Engineer: The starting design is a 92-residue minibinder against a polyketide cyclase/dehydrase from Brevibacterium.

Target: MSHAHTRAESGESAPFHFETTWRVAEAVEPVWDVLSAIDDWPGWWPGLAWVHAVDGTLAEGSRAQIGVRSPLGLSLSMMLRIEAIDPPRQVVLSAEGDLRGTGVWTLRRSGPLTVIDAVWCVTTTRLAPRLLRPLSARMHAAVMAAGETGLRRRLSARA

Starting design: SNPLDDLIVGVKRLAGEELGKMKNPKLKKQFKKQTKKLLKLLRKHKKLDAELAASGYAPGSKKEYAKETAKLNKKMEKVLNKMEELVKKDRQ

The two are predicted to dock like this:
């Protein structure tokens, strides 16, 4: 079963596929705790305009509404659903709304670091992401870089 | 090449393809007008990028760049939303 290969349906763009790696000098468990507290994401992740958890527990089937604001004025909103979860190592998400597809976050220890691999593979019916496609990788990277910086600050503040 | 040049080329091509699918003449005219506005905003962003680079990324220039691009982003959001609205209307 392919987790990273979203196929476009009628009226959708060709898929957007992005892979990002974050590195933080913290143990896996504190990193997982921050990432799993999704209602707090807008407080440390600048590109996330808002998040509203629909379900109160972090489990398969749990959902959250999320709004993303990226460079060049692109605003997107979507529903995320947990399709699979293996704390503190991995979560598989599906998305629907302005974007449809799959996200996979994997955490592993590498010496003194936690390495976080994020895969995002999505399609859209929206015109704006299609018009901005030539910069989509750069825009995605900017949102993710802000997230990595924000995560590091948030982890330091927990001490 | 310059990423904003690639974007401008892509916008011209994709907007042209979308325009060719549209059927309502009045909506097509409005879509074409919005496409021209979008291209103007992208060229203005390109100018801001060049000005920041020419400054050597000085702190004062970074601050002005952030302020000016925030204004452009608000305008671009409105144009992009209008373009989507026009296509959606044409398909109804």
């Amino acid at each position: 079963m392919s987790h990273a290969h979203t196929r476009a349906e009628s009226g959708e763009s060709a898929p957007f596929h992005f892979e990002t790696t974050w590195r933080v000098a913290e143990a896996v468990e504190p990193v997982w705790d921050v990432l799993s507290a999704i209602d707090d994401w807008p407080g440390w992740w600048p590109g996330l305009a808002w998040v509203h958890a629909v379900d109160g527990t972090l489990a398969e089937g749990s959902r959250a509404q999320i709004g993303v604001r990226s460079p060049l004025g692109l605003s997107l909103s979507m529903m995320l659903r947990i399709e699979a979860i293996d704390p503190p190592r991995q979560v598989v998400l599906s998305a629907e709304g302005d974007l449809r597809g799959t996200g996979v976050w994997t955490l592993r220890r590498s010496g003194p670091l936690t390495v976080i691999d994020a895969v995002w593979c999505v399609t859209t019916t929206r015109l704006a992401p299609r018009l901005l496609r030539p910069l989509s990788a750069r825009m995605h990277a900017a949102v993710m870089a802000a997230g990595e910086t924000g995560l590091r600050r948030r982890l330091s503040a927990r001490a | 090449s310059n990423p904003l040049d690639d974007l401008i080329v892509g916008v011209k091509r994709l907007a042209g393809e979308e325009l060719g699918k549209m059927k309502n003449p009045k909506l097509k005219k409005q879509f074409k007008k919005q496409t021209k506005k979008l291209l103007k905003l992208l060229r203005k962003h390109k100018k801001l990028d060049a000005e920041l680079a020419a400054s050597g990324y000085a702190p004062g220039s970074k601050k002005e760049y952030a302020k000016e691009t925030a204004k452009l982003n608000k305008k671009m959001e409105k144009v992009l939303n209008k373009m989507e609205e026009l296509v959606k209307k044409d398909r109804q």

How does it sit?

Analyst: Binder helices 1 and 3 rest against a target helix spanning L127 to R138, and helix 3 also reaches target L72, G73 and S75. From helix 2, binder F31 meets target L127. Every structure, gain, loss and tie here is a computational estimate rather than a measurement.

Engineer: The first step is A15E, in helix 1, where alanine only grazes target L131. Is it an improvement or a regression?

Analyst: A predicted regression. The variant has no reliable placement on the target, so contacts cannot tell us why.

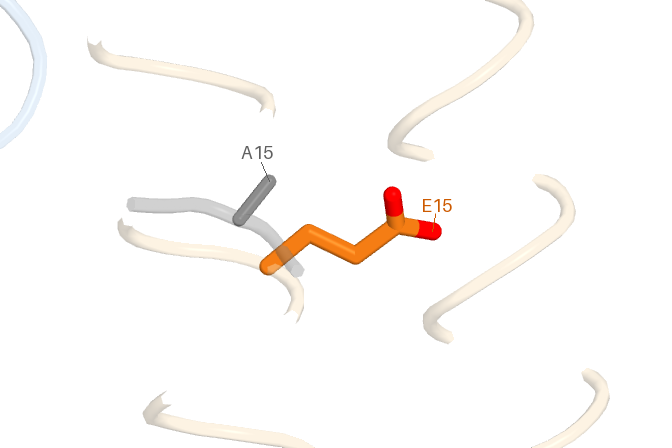
A15E, with no target residue near enough to draw; close-ups show old side chains in gray, new ones in orange and target residues in blue. The close-ups each come from a single predicted structure, whose polar contacts are dashed; the description keeps to bonds found in a majority of the models.

Engineer: Binder E84, in helix 3, lies against target R126, L127 and A128, with a salt bridge to R126 and a hydrogen bond to the A128 backbone. Is E84V worth synthesizing for tighter binding?

Analyst: No, it is predicted to bind worse, and no convincing complex emerges. Valine can make neither polar interaction, which is the likely cost.

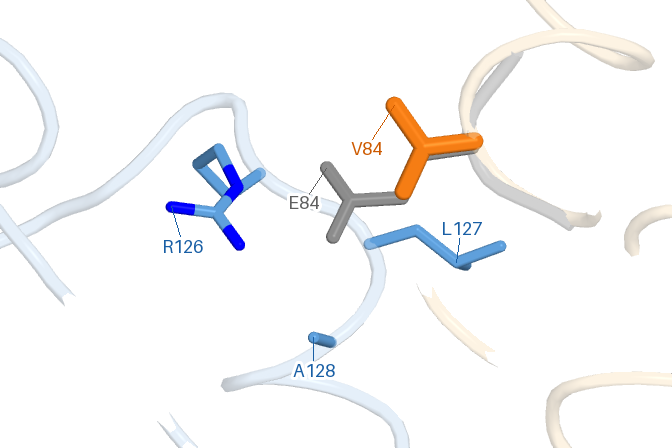
E84V laid onto the earlier design's pose, with target R126, L127 and A128.

Engineer: Binder P3, in helix 1, touches target L135 and R138, while N73, in helix 3, touches target L72 and G73. Can P3Y/N73L out-bind the start?

Analyst: No, it falls short in the predictions. Its placement is uncertain, and neither change can be blamed alone.

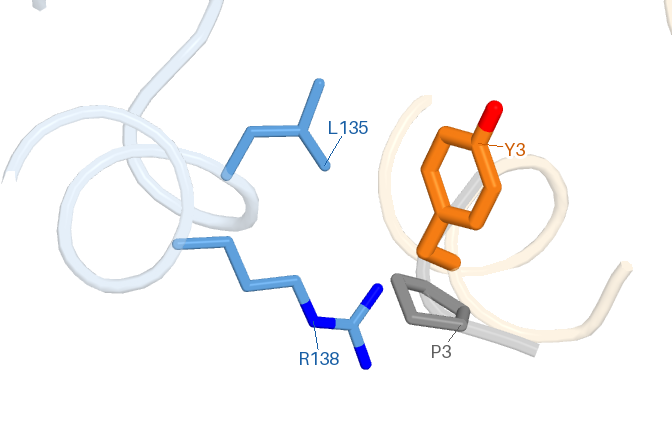
P3Y with target L135 and R138.

Engineer: L14F changes a helix 1 leucine resting on target R130 and L131. Does binding go up, down or stay flat?

Analyst: Flat, as modelled. Phenylalanine keeps those partners and adds target L127, but binder E84 loses its hold on target A128, among other shifts. Gains and losses may cancel, and leucine stays.

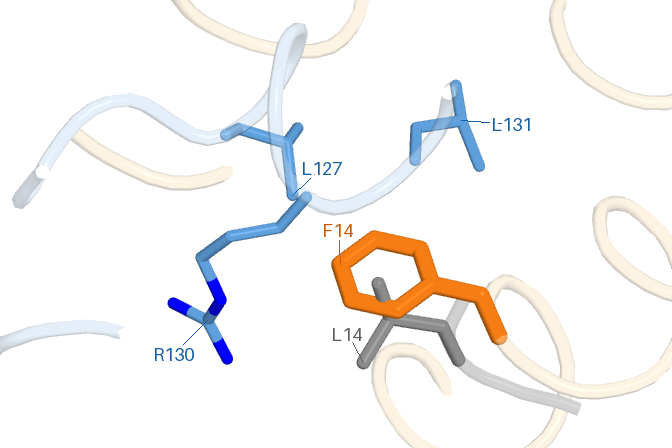
L14F with target L127, R130 and L131.

Engineer: Binder M76, in helix 3, leans on target L72. Is M76I an improvement or a regression?

Analyst: Neither; it is predicted to perform on par, so the start stands. Isoleucine hardly reaches L72, but binder N73 gains a hydrogen bond to the target P71 backbone and binder L80 meets target L132, perhaps compensating.

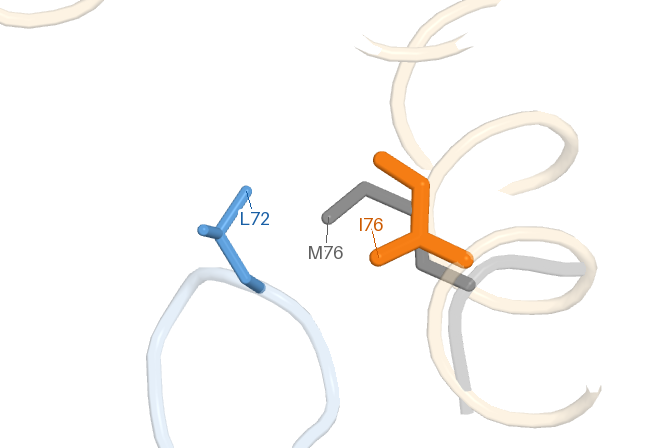
M76I with target L72.

Engineer: E84M/V87I replaces the glutamate bridging to target R126 and a helix 3 valine that brushes target L127. Is it worth making?

Analyst: No, expect weaker binding. The binder finds no dependable position. Losing the carboxylate is a plausible cause, as with E84V, though V87I may contribute.

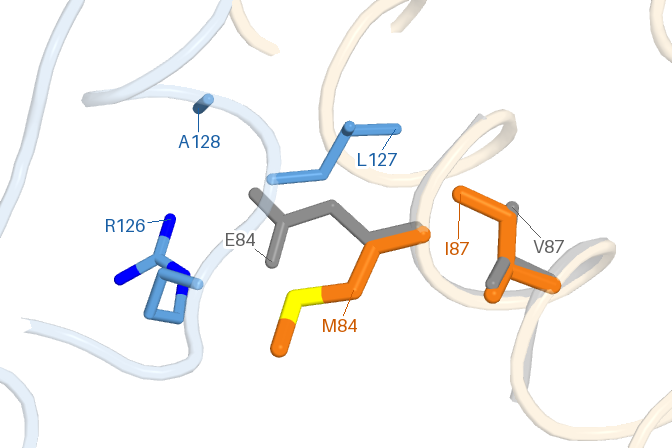
E84M/V87I laid onto the earlier design's pose, with target R126, L127 and A128.

Engineer: Binder G10, in helix 1, has no consistent contact with the target. Can G10N out-bind the start?

Analyst: Yes, by a large predicted margin, making it the best design so far. Asparagine hydrogen-bonds to the backbone of target R130 and L131 and rests against P134, while binder L14 picks up target L127. A side chain here probably fills unused space, and replacing flexible glycine may also steady the helix.

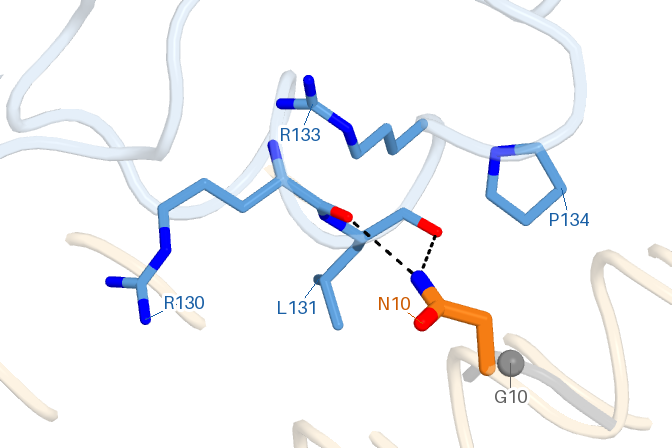
G10N with target R130, L131, R133 and P134.

Engineer: With N10 in place, P3W changes the proline against target L135 and R138. Up, down or flat?

Analyst: Down, by prediction. Tryptophan touches the same residues, so the contacts leave the loss unexplained.

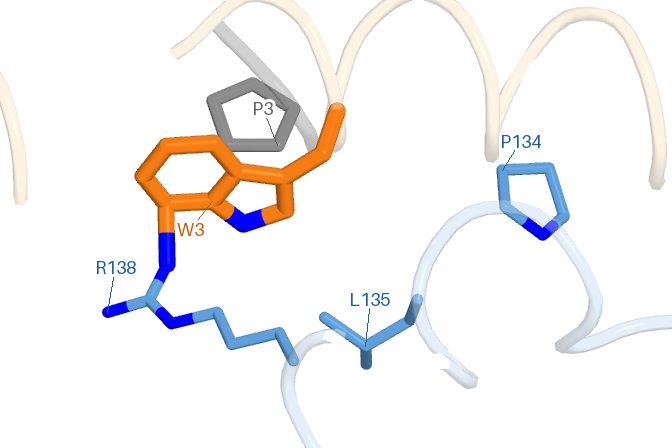
P3W with target P134, L135 and R138.

Engineer: In helix 3, M83 touches target L131, and E84 now bonds to the backbone of target L127 and A128 as well as bridging to R126. Is M83L/E84I an improvement or a regression?

Analyst: A large computed regression, with no trustworthy bound arrangement. Isoleucine cannot supply the glutamate's polar bonds, which probably matters, although the effect of M83L is not separated.

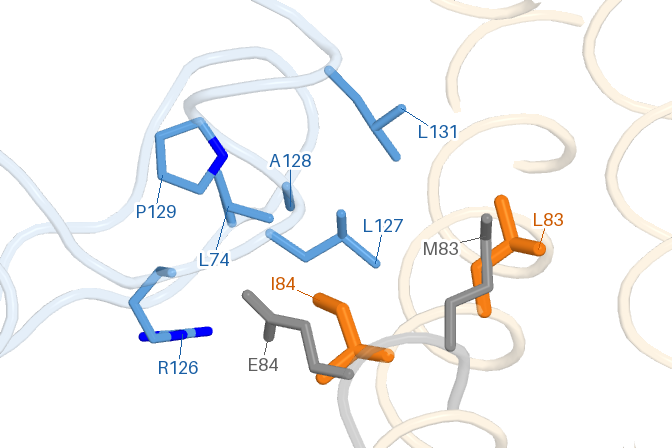
M83L/E84I with target L74, R126, L127, A128, P129 and L131.

Engineer: Binder N73 and M76 both touch target L72, and N73 hydrogen-bonds to its backbone. Is N73D/M76Y worth synthesizing?

Analyst: Likely yes: predicted binding improves, and both changes carry forward. Aspartate keeps the backbone bond and both new residues lie against L72. Binder L80 gains target L132, while binder V11 loses target L131 and binder E77 loses its bond to target S75. Tyrosine may cover the leucine better, or the added charge may suit this arginine-rich site, but neither change earns the credit alone.

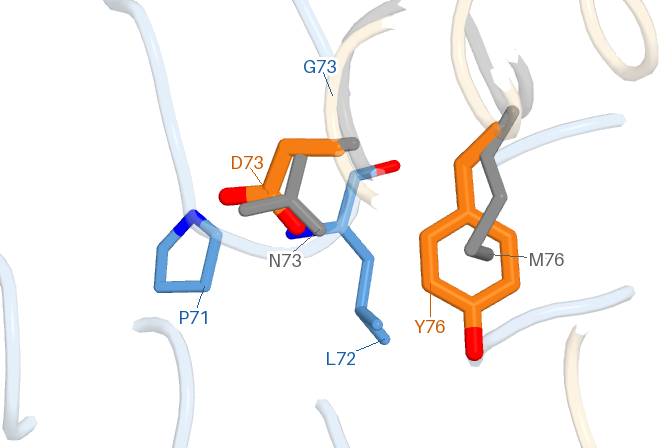
N73D/M76Y with target P71, L72 and G73.

Engineer: Binder E18, in helix 1, touches target L127 and forms a salt bridge with R130. Binder D73 bonds to the target L72 backbone. Can E18W/D73H out-bind the best design so far?

Analyst: No, it is predicted to fall far short. Tryptophan keeps L127 but gives up the salt bridge, while histidine keeps the backbone bond and adds target P71. Binder L14 and E84 also lose some packing. Removing both negative charges near a positive surface may be the trouble.

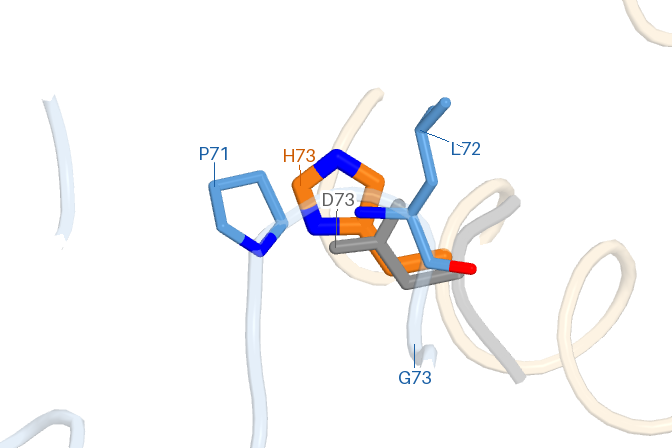
D73H with target P71, L72 and G73.

Engineer: E84L changes only the glutamate that holds target R126, L127 and A128. Up, down or flat?

Analyst: Sharply down in the predictions, with no settled placement. As with valine, hydrophobic bulk seems unable to stand in for the salt bridge and backbone bonds.

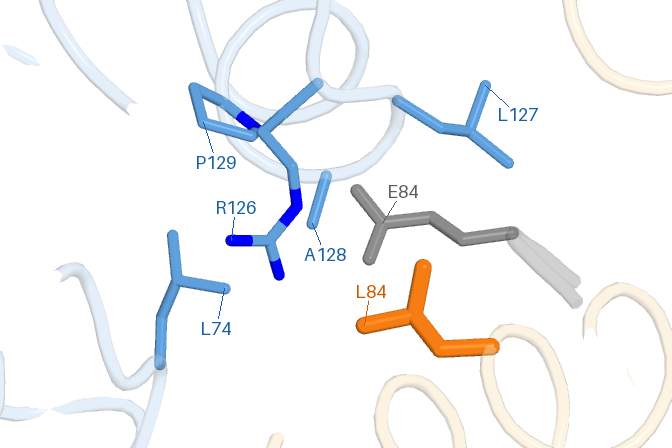
E84L with target L74, R126, L127, A128 and P129.

Engineer: Binder L7, in helix 1, sits against target L132, P134 and L135, and binder Y76 against target L72. Is L7F/Y76R an improvement or a regression?

Analyst: A large predicted regression. Phenylalanine trades P134 for target L131. Arginine touches L72 and bonds to its backbone, while binder D73 loses that bond. The ring may crowd the target helix, or arginine may cover the leucine poorly; this step cannot distinguish them.

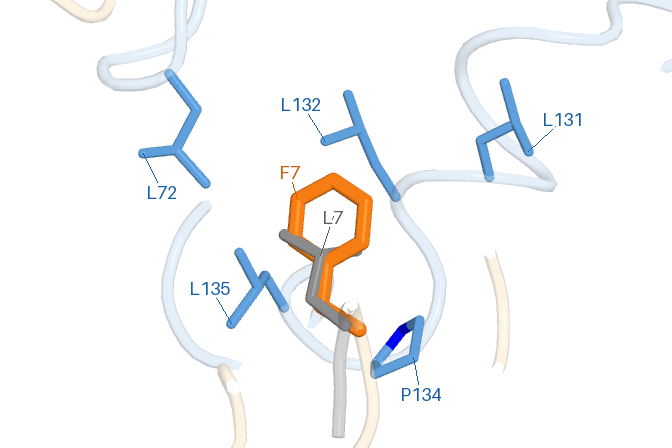
L7F with target L72, L131, L132, P134 and L135.

Engineer: In helix 3, T69 makes no lasting target contact, while L80 rests on target A128 and L132. Is T69V/L80S worth making?

Analyst: No, it is expected to bind worse. Valine stays off the target too, serine only skims A128, and binder E84 loses its packing and bond there. The small polar serine probably leaves a hydrophobic patch uncovered, though T69V cannot be ruled out.

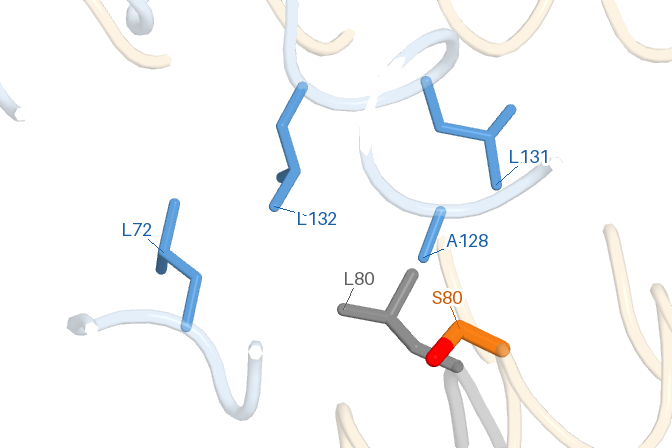
L80S with target L72, A128, L131 and L132.

Engineer: D73E/L80I changes that same leucine and the aspartate bonded to the target L72 backbone. Can it out-bind the best design so far?

Analyst: No, its computed binding falls short. Isoleucine keeps the leucine's partners and adds target L131. Glutamate still touches L72 but loses the hydrogen bond, and binder E84 packs less against target R126. Side-chain length and branching may matter even when the chemistry is conserved.

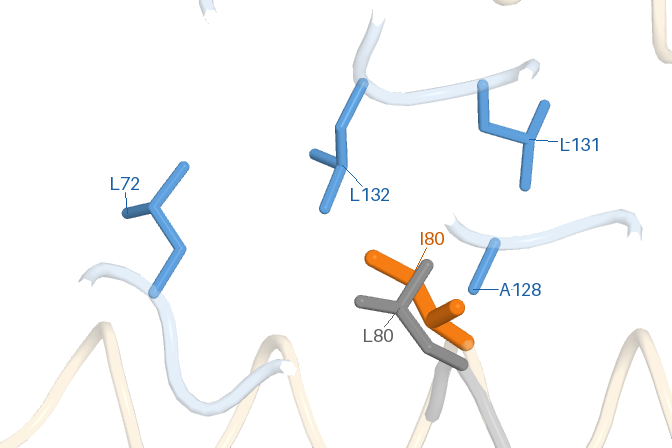
L80I with target L72, A128, L131 and L132.

Engineer: Binder E77, in helix 3, currently lies against target G73. Is E77D up, down or flat?

Analyst: Down, as modelled. Aspartate makes only glancing contact with target L72 and G73, and binder L80 and E84 lose packing on target L132 and A128, respectively. The charge is unchanged, so shorter reach is the likely cause.

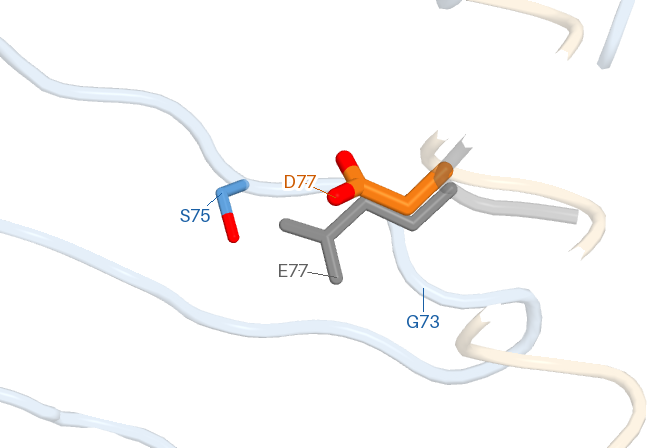
E77D with target G73 and S75.

Engineer: L7A changes the leucine against target L132, P134 and L135. An improvement or a regression?

Analyst: A predicted improvement, and it is kept. Alanine retains P134 and L135. Binder P3 loses its contacts, but binder L4, D6 and V11 now meet target L135, P134 and L131, respectively. The smaller side chain may let helix 1 settle so that its neighbours engage.

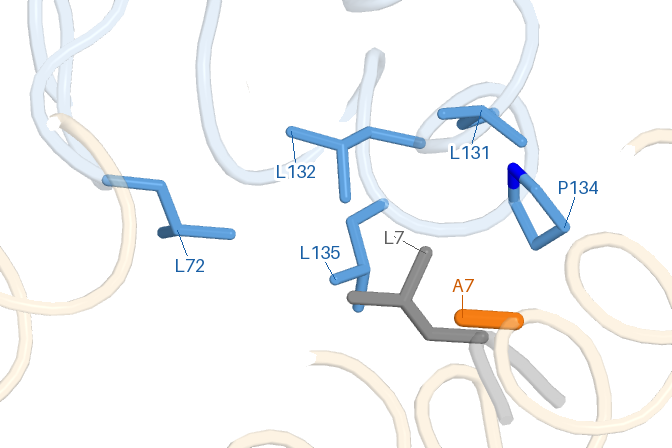
L7A with target L72, L131, L132, P134 and L135.

Engineer: Binder N10 bonds to the backbone of target R130 and L131 and touches P134. Is N10D worth synthesizing for tighter binding?

Analyst: Probably not; predicted binding looks unchanged, so asparagine stays. Aspartate keeps P134 but loses the hydrogen bonds, and binder L14 leaves target R130. The tie suggests that filling this space matters more than those particular bonds.

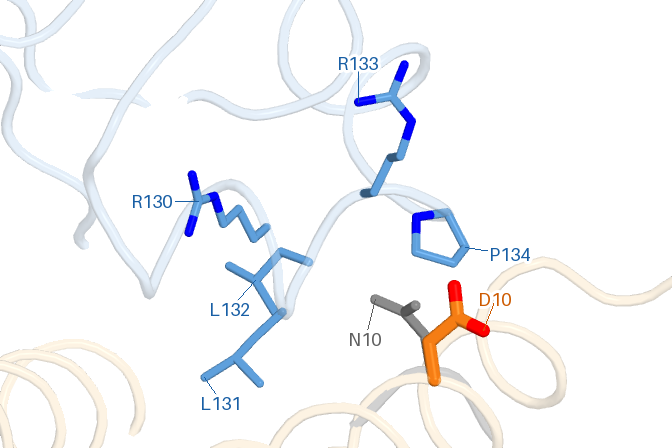
N10D with target R130, L131, L132, R133 and P134.

Engineer: Which design comes out best overall?

Analyst: The one carrying L7A/G10N/N73D/M76Y. It is predicted to bind far better than the start, with a confidently modelled interface.

Final design: SNPLDDAIVNVKRLAGEELGKMKNPKLKKQFKKQTKKLLKLLRKHKKLDAELAASGYAPGSKKEYAKETAKLDKKYEKVLNKMEELVKKDRQ

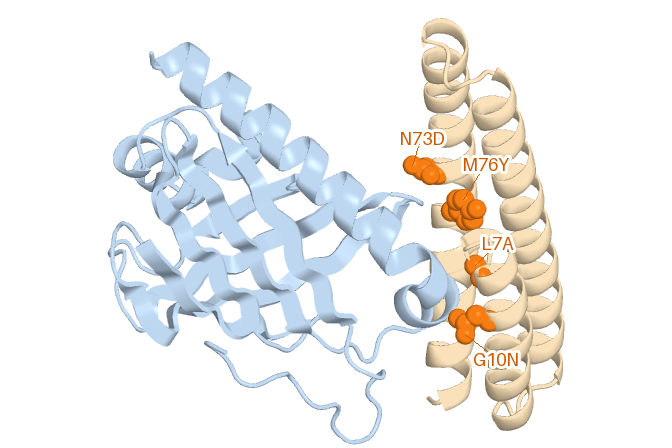
The whole final complex, with the target pale blue, the binder pale orange and side chains that differ from the start as orange spheres.

Engineer: What does this target want from a binder?

Analyst: The predictions favor glutamate at binder position 84, pairing with target R126 and bonding to the backbone of L127 and A128. Along helix 1, they favor a small alanine at 7 and asparagine or aspartate at 10, both against target P134. Along helix 3, they favor D73 and Y76 as a pair at target L72, the reach of glutamate at 77, and leucine at 80 over target A128 and L132.

In the final model, binder V11, L14 and M83 surround target L131, and binder E18 and F31 meet target L127. Binder E77 forms a salt bridge with target R69, and binder D49 and Y65 engage target R138, though no step tests D49 or Y65.

The predictions argue most consistently against hydrophobic replacements at 84, and also against tryptophan at 3, glutamate at 15 and aspartate at 77. Added bulk at 7, serine at 80 and removal of the acids at 18 and 73 look unfavorable too, but that evidence comes only from paired changes.